# Mutating a minibinder against a Bacillaceae aldo/keto reductase

The target is an aldo/keto reductase from Bacillaceae.

Target sequence: MSDFKGNEYVSKLTLGTAQLGSHYGIANKTGLPIRKERLKIIDYAINHGINSIDTSPSYGDSEILIGEYVKSQNKKKNTEIPSIITKIPSVCFNNFITSEERHQFVDKVVFNSLKRLNLTYLDNCLLHDPLDMIANQGEAVQYMLELKKRKIVKKIGVSVYEPEEVEAALSLGCLDIIQIPINVFDQRLIKKNLLRKLYEANIEIHGRSVFLQGLIFMSSNNLPKNMEGAKEFLESFRSLARKVKLDVMELALLYVRDLPELSKLIIGCETINQIKKTLILFMNLPPLEEAVIREIQDLFKYVPNEIIDPRKWS

Starting minibinder: MTKEELRAIWHQYGVPAQRAFLRGDLAEAKFFFLKMLKQFEDDGATEEDVRIYMNKLPLGFVEKVLS

Modelled complex:
Amino acid sequence: MSDFKGNEYVSKLTLGTAQLGSHYGIANKTGLPIRKERLKIIDYAINHGINSIDTSPSYGDSEILIGEYVKSQNKKKNTEIPSIITKIPSVCFNNFITSEERHQFVDKVVFNSLKRLNLTYLDNCLLHDPLDMIANQGEAVQYMLELKKRKIVKKIGVSVYEPEEVEAALSLGCLDIIQIPINVFDQRLIKKNLLRKLYEANIEIHGRSVFLQGLIFMSSNNLPKNMEGAKEFLESFRSLARKVKLDVMELALLYVRDLPELSKLIIGCETINQIKKTLILFMNLPPLEEAVIREIQDLFKYVPNEIIDPRKWS
Amino acid sequence: MTKEELRAIWHQYGVPAQRAFLRGDLAEAKFFFLKMLKQFEDDGATEEDVRIYMNKLPLGFVEKVLS
Repeated sequence: MSDFKGNEYVSKLTLGTAQLGSHYGIANKTGLPIRKERLKIIDYAINHGINSIDTSPSYGDSEILIGEYVKSQNKKKNTEIPSIITKIPSVCFNNFITSEERHQFVDKVVFNSLKRLNLTYLDNCLLHDPLDMIANQGEAVQYMLELKKRKIVKKIGVSVYEPEEVEAALSLGCLDIIQIPINVFDQRLIKKNLLRKLYEANIEIHGRSVFLQGLIFMSSNNLPKNMEGAKEFLESFRSLARKVKLDVMELALLYVRDLPELSKLIIGCETINQIKKTLILFMNLPPLEEAVIREIQDLFKYVPNEIIDPRKWS
Repeated sequence: MTKEELRAIWHQYGVPAQRAFLRGDLAEAKFFFLKMLKQFEDDGATEEDVRIYMNKLPLGFVEKVLS
């Protein structure tokens, strides 16, 4: 019984690689042991049921590291190459004047990612700046559709932050994927029924920021001054975790695992032990009772943006 | 105006106008949009330069922001 359900849950896991991308410092100066350990993390994840990896040109050398893994698997003639999600840095921030300049930038980014990843096409290619959905009269999206038609990219999407950006993505009517922040404290999309609307529109939903950069694990007595407003929410979450006999990590992970609308969950892991614990949890723990899910949604319905949006923590 | 000077005005006012528009904050979008136009005028931007940057705005931006 758990094999069928647990395999389905584990298939939602995506290895996040922002923490693996220390390209300039350690990998180039200290050598193989650090690179070798990061390759071991990737290999362990893929061999234990994680079937996708989230990366970006902005995550240091992570694309190069993934490309080395892909190359090693091709030499072994292994057919279990993970699906890769990568991104295009902001086009509109570069302030290109002509369509030719903007298209050339996108072409260069995409082909450089293909080269670093050792791939001939991209499975999943996201706009990393949600403003590119509308800037230059929506040109970036139209060009991504052309790359999809040319089979250079298979699925196109956007990484967003705000509910209004989700609404913009829905109104385009052509995106395959959306990457959103979702965790026990961030109920913004659920309150506006946007998670359901995305699901009903047949858009793959990739959840990120599951641990809110670790805030969920912090002691309520050891918060930075600018985060003292999180104290009551951390205490409420710990109280709920005790009530349902789960630790904080288990409840946080099960909440997002058990949201049926989410297709992928991006989890950043720094050690094989973290991956192993997550896999065991996803495989073996039963679904949360519906009442527990609703209680999380009610308790944290109005957590302030200053707490749930790390861009505001300075 | 130089291309660099036009870009600076765009980054200071044009980009924030668009981000506010994306969030649905039409009042803030209008504030930044009008500041951008004022700065272009004060700094002597040509009608062609202004037209180029106006064409970089989202479809329907001006109609919604000024209505």

All structures and binding outcomes here come from computational prediction, and none has been measured in an experiment.

## 1. Gln18→Asn

The first candidate carries Gln18→Asn in the binder's first helix, and the modelled interface deteriorates sharply. In the parent (the best design so far), Gln18 rests against the target's Leu131, whereas the candidate cannot be placed on the target with confidence. Asparagine keeps the amide but is one methylene shorter, so it may lack the reach to cover this leucine. The mutation is dropped.

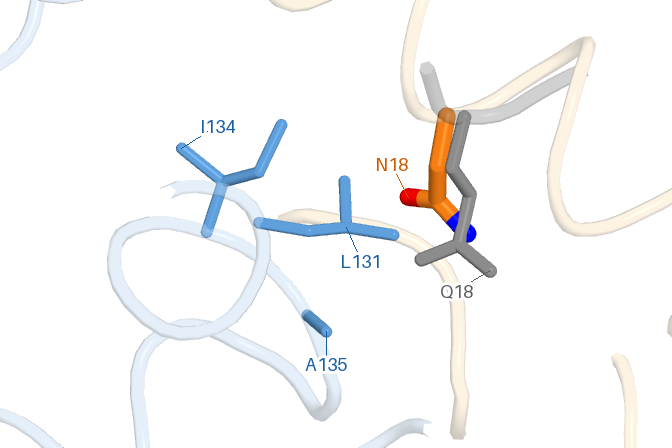
Gln18→Asn beside the target's Leu131, Ile134 and Ala135, with the old side chain in gray, the new one in orange and target residues in blue. Here and below, any dashes link polar atoms that lie close in one sampled model; the discussion ignores those that don't recur across predictions.

## 2. Phe40→Leu

With Phe40→Leu in the second helix, the modelled interface improves. Neither side chain makes lasting contact with the target, but interactions shift elsewhere. The binder's Trp10 gains a hydrogen bond to the backbone of target Cys92, and its Lys56 trades a hydrogen bond to target Asn136 for one to Asn95. The binder's Arg7 and Tyr53 stop packing against target Asn95 and Ile97, respectively.

The smaller leucine may let the helices settle differently, an indirect route to a better fit. This candidate becomes the parent.

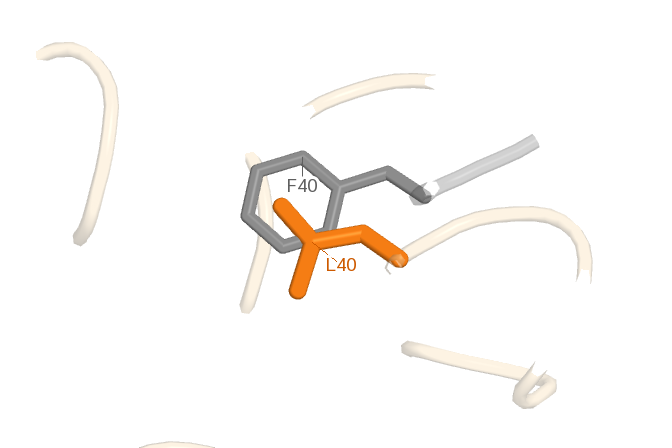
Phe40→Leu, with no target residue near enough to draw.

## 3. Arg51→Glu

Arg51→Glu reverses a charge in the third helix, and the modelled interface deteriorates. Neither residue engages the target consistently, so direct contacts offer no explanation. The parent keeps its arginine.

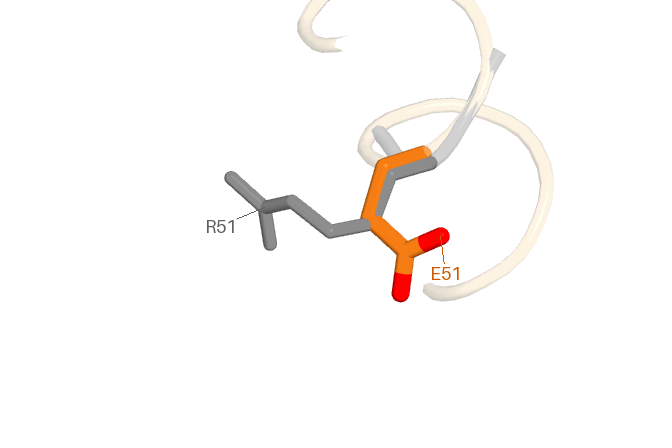
Arg51→Glu, with no target residue in range.

## 4. Lys56→Leu and Leu57→Tyr

This candidate pairs Lys56→Leu, at the end of the third helix, with Leu57→Tyr in the following loop. The modelled interface deteriorates severely, and no reliable binding pose emerges.

The parent's Lys56 hydrogen-bonds to the target's Asn95 and Phe96 backbone, while its own backbone bonds to that of target Asn136. Leucine's side chain cannot donate a hydrogen bond, a plausible cost even though it removes a positive charge near target Arg102. The binder's Leu57 only grazes target Asn136 and Gln137, but a bulky tyrosine there could also disturb the loop. The two effects cannot be separated, and both mutations are discarded.

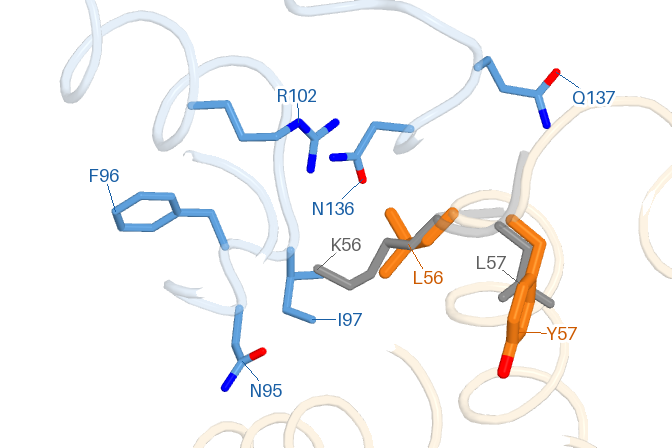
Lys56→Leu and Leu57→Tyr near the target's Asn95, Phe96, Ile97, Arg102, Asn136 and Gln137.

## 5. Trp10→Tyr, His11→Asn and Leu59→Pro

Trp10→Tyr and His11→Asn in the first helix arrive with Leu59→Pro in the loop, and the modelled interface deteriorates steeply. The candidate's position on the target becomes uncertain.

In the parent, Trp10 hydrogen-bonds to the backbone of target Cys92 and packs against Cys92 and Asn95. His11 both packs against target Phe93 and bonds to its backbone, while Leu59 leans on target Gln137. Tyrosine and asparagine can form hydrogen bonds too, but they offer less surface and position their donors differently. Proline restricts the backbone and removes its NH. Any of these could be responsible, and the parent stands.

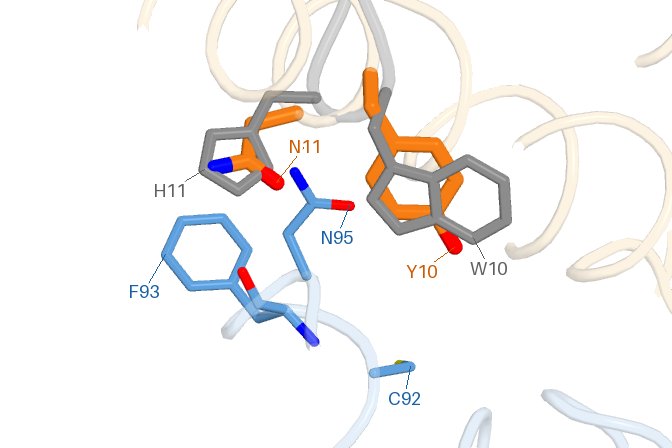
Trp10→Tyr and His11→Asn beside the target's Cys92, Phe93 and Asn95.

## 6. Gln12→Asn and Gly14→Ser

When Gln12→Asn and Gly14→Ser enter the first helix, the modelled interface improves. Neither position holds a contact with the target before or after, although the binder's Lys56 no longer lies close to the like-charged target Arg102. Reduced repulsion might help, as might replacing a flexible glycine within a helix, but neither mutation can be credited individually. Both pass into the new parent.

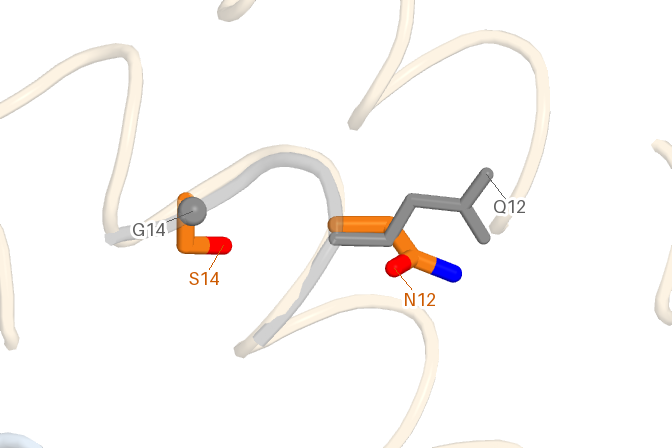
Gln12→Asn and Gly14→Ser, with no target residue close enough to show.

## 7. Leu6→Tyr and Leu22→Ile

The modelled interface deteriorates markedly with Leu6→Tyr and Leu22→Ile, both in the first helix. Where Leu6 just brushes target Asn95, the tyrosine packs against target Ile97. The binder's Arg7 regains contact with Asn95, but its Tyr53 and Lys56 lose their hydrogen bonds to that residue.

Leu22 nestles among the target's Pro130, Leu131, Ile134 and Glu165. Isoleucine keeps the last two and reaches Ala168, but gives up Pro130 and Leu131. Branching closer to the backbone may suit this largely hydrophobic patch less well, though the tyrosine could share the blame. Neither mutation is kept.

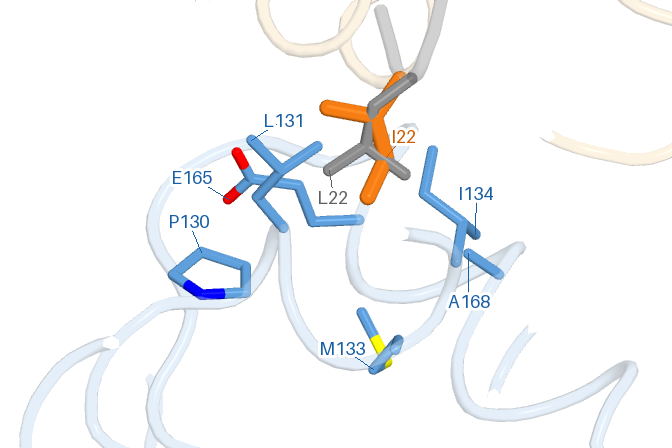
Leu22→Ile among the target's Pro130, Leu131, Met133, Ile134, Glu165 and Ala168.

## 8. Val15→Phe and Leu57→Val

Combining Val15→Phe in the first helix with Leu57→Val in the loop, this candidate sees its modelled interface deteriorate sharply. Val15 has only a glancing contact with target Leu131, whereas phenylalanine packs against the target's Cys92, Phe93 and Leu131. Binder position 57 stays at the fringe of target Gln137.

Meanwhile, the binder's His11 loses its hydrogen bond to the Phe93 backbone. The new ring may crowd out that interaction, or valine may change the loop's shape. Extra packing does not guarantee a better predicted fit, and the parent is retained.

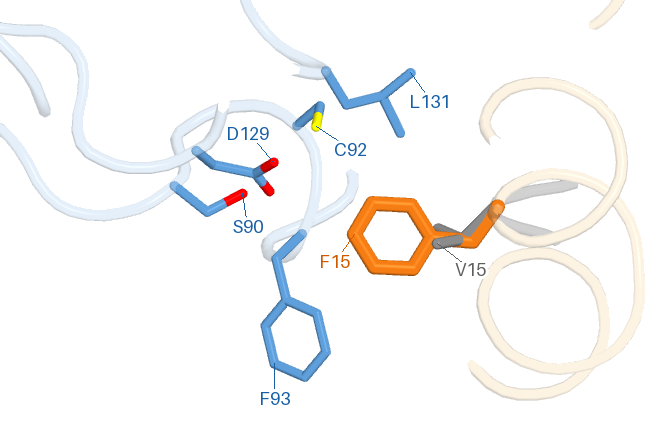
Val15→Phe near the target's Ser90, Cys92, Phe93, Asp129 and Leu131.

## 9. Gln18→Phe and Lys56→Asn

Next come Gln18→Phe and Lys56→Asn, with which the modelled interface deteriorates heavily. Phenylalanine packs against target Leu131, as glutamine does. Asparagine packs against and hydrogen-bonds to target Asn136, but lacks lysine's bonds to Asn95 and the Phe96 backbone.

The neighboring contacts rearrange too. The backbones of binder Leu57 and Leu59 gain bonds to target Gln137 and Ile134, respectively, while binder Tyr53 loses its bond to Asn95 and binder Asn55 its bond to Gln137. Asparagine is polar but probably too short to bridge the two target loops, although the ring at position 18 may also contribute. The pair is set aside.

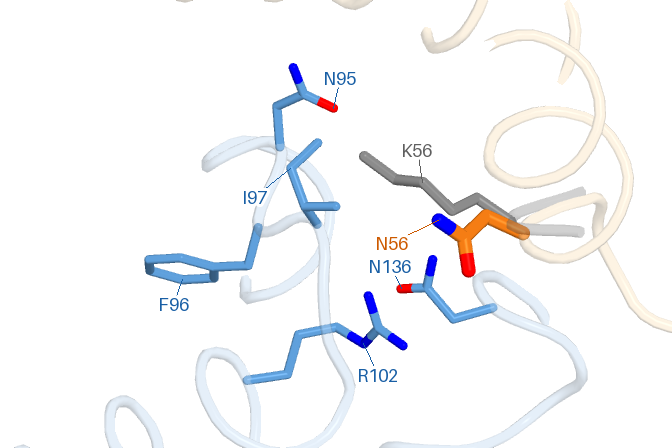
Lys56→Asn beside the target's Asn95, Phe96, Ile97, Arg102 and Asn136.

## 10. Leu6→Lys

Leu6→Lys leaves the modelled interface essentially unchanged. Both side chains merely skim target Asn95, so this peripheral position seems to accept a charge as readily as a hydrophobic group. With no clear gain, the parent keeps leucine.

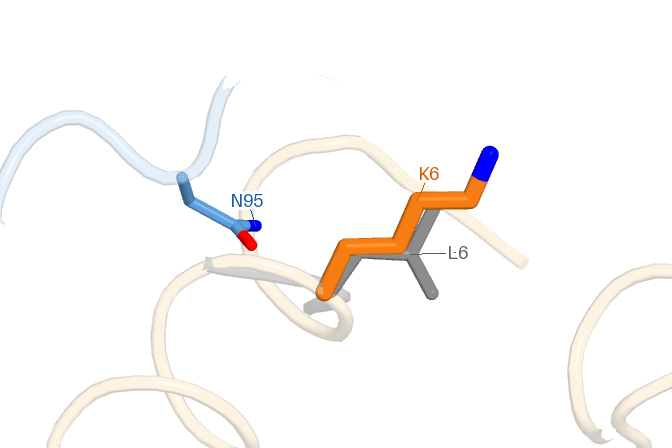
Leu6→Lys next to the target's Asn95.

## 11. Arg51→Glu

Arg51→Glu returns on the current parent, and the modelled interface holds roughly steady. Again neither side chain has a stable target contact. The earlier penalty may depend on the surrounding sequence or reflect variation between predictions. The mutation is not adopted.

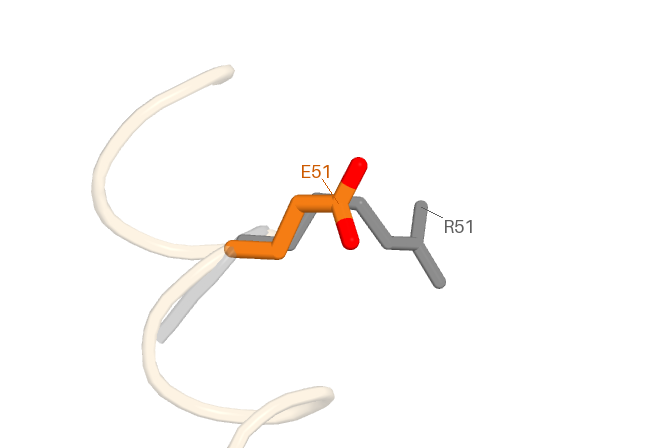
Arg51→Glu, with no target residue near enough to appear.

## 12. Leu22→Phe

With Leu22→Phe alone, the modelled interface deteriorates drastically. Leucine's fit against the target's Pro130, Leu131, Ile134 and Glu165 gives way to a complex that cannot be predicted confidently. Phenylalanine is hydrophobic too, but larger and flatter. Together with the isoleucine candidate, this suggests that the patch selects for shape as well as hydrophobicity. Leu22 stays.

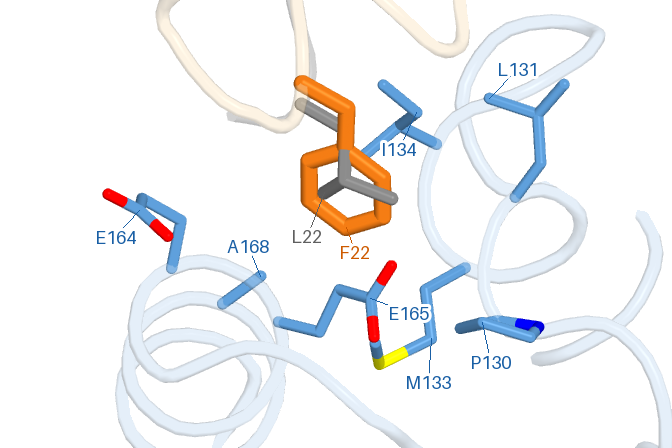
Leu22→Phe among the target's Pro130, Leu131, Met133, Ile134, Glu164, Glu165 and Ala168.

## 13. Arg23→Ala and Lys56→Ile

Arg23→Ala in the first helix accompanies Lys56→Ile, and the modelled interface deteriorates greatly. Binder position 23 has only marginal contact with target Glu164 either way. Isoleucine preserves the backbone bond to target Asn136 but cannot make lysine's bonds to Asn95 and Phe96. The binder's Phe21, Ile52 and Tyr53 also lose their respective interactions with target Ile134, Ile97 and Asn95.

Losing a long hydrogen-bond donor at position 56 is again a likely cause, though removing a positive charge near Glu164 could matter too. The parent is unchanged.

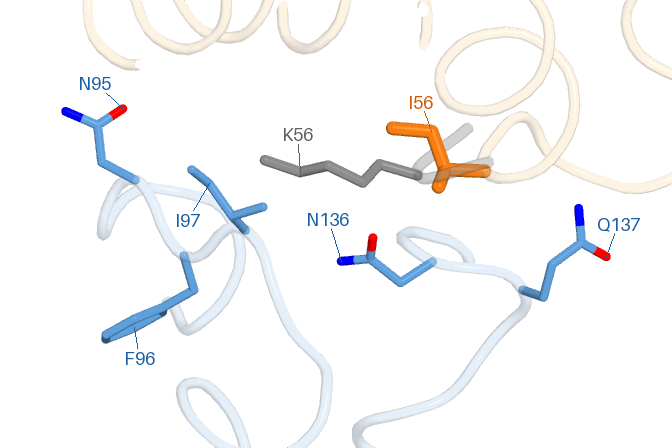
Lys56→Ile near the target's Asn95, Phe96, Ile97, Asn136 and Gln137.

## 14. Pro58→Leu

Pro58→Leu alters the loop after the third helix, and the modelled interface deteriorates sharply. Proline sits against target Ile134, while the leucine candidate yields no trustworthy pose. Proline's ring probably both supplies a compact hydrophobic surface and holds the loop in shape, a combination that leucine cannot match. Pro58 is retained.

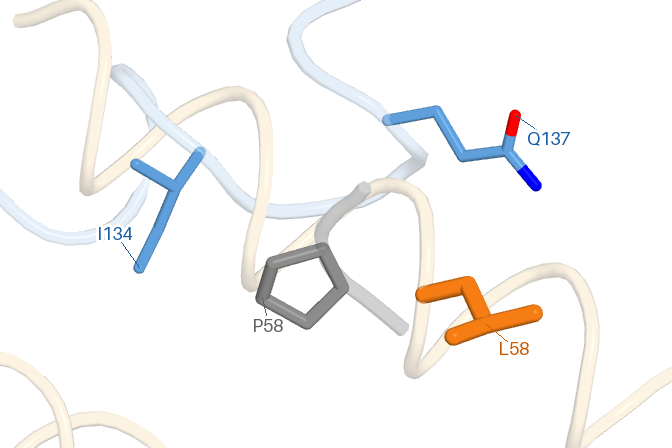
Pro58→Leu laid onto the parent's pose, beside the target's Ile134 and Gln137.

## 15. Leu6→Arg, Arg23→Lys and Lys56→Arg

This candidate combines Leu6→Arg, Arg23→Lys and Lys56→Arg, and the modelled interface improves. Binder positions 6 and 23 remain only lightly in touch with target Asn95 and Glu164, respectively. Arg56 keeps lysine's bonds to the target's Asn95 and to the backbones of Phe96 and Asn136, and adds another to Asn136.

Arginine's long side chain ends in several donors, which may let it tie the two target loops together more fully. That could outweigh its closeness to the like-charged target Arg102 and the loss of binder Tyr53's bond to Asn95. No candidate tests Arg56 alone, so the gain belongs to the trio, and all three are kept.

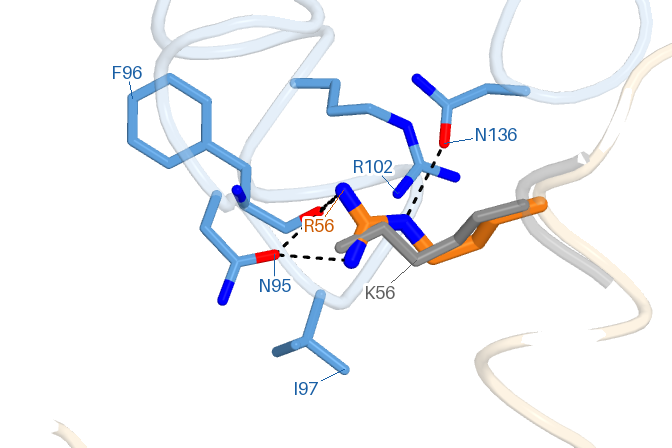
Lys56→Arg beside the target's Asn95, Phe96, Ile97, Arg102 and Asn136.

## The resulting design

Candidate 15 is the best overall, carrying Leu6→Arg, Gln12→Asn, Gly14→Ser, Arg23→Lys, Phe40→Leu and Lys56→Arg. Its modelled interface is confidently predicted and greatly improved over the start.

Final sequence: MTKEERRAIWHNYSVPAQRAFLKGDLAEAKFFFLKMLKQLEDDGATEEDVRIYMNRLPLGFVEKVLS

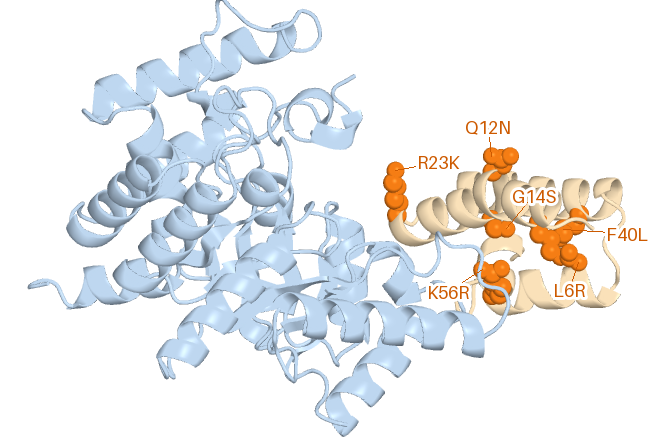
The whole final complex, with the target in pale blue, the binder in pale orange and side chains that differ from the start as orange spheres.

## What this target wants from a binder

Against the target's hydrophobic patch at Pro130, Leu131 and Ile134, the predictions favor closely fitted side chains: the binder's Gln18, Leu22 and Pro58. Binder Phe21 adds packing on Ile134, and Arg19 packs on Leu131 while forming a salt bridge with target Asp129, though neither is mutated here.

Along the target loop from Cys92 to Ile97, they favor rings that both pack and hydrogen-bond to the backbone, as binder Trp10 and His11 do, with Ile52 covering Ile97. Binder position 56 appears to need a long donor, arginine or lysine, linking this loop to target Asn136. Nearby, the binder's Asn55 and Leu59 hold target Gln137.

The predictions argue against shortening Gln18, reshaping Leu22 or replacing Pro58 with leucine. On the less certain evidence of combined mutations, they also disfavor short or hydrophobic residues at position 56 and a bulky ring at position 15. Peripheral position 6 tolerates a positive charge, and changes away from the contact surface, such as Phe40→Leu, can still improve the modelled interface.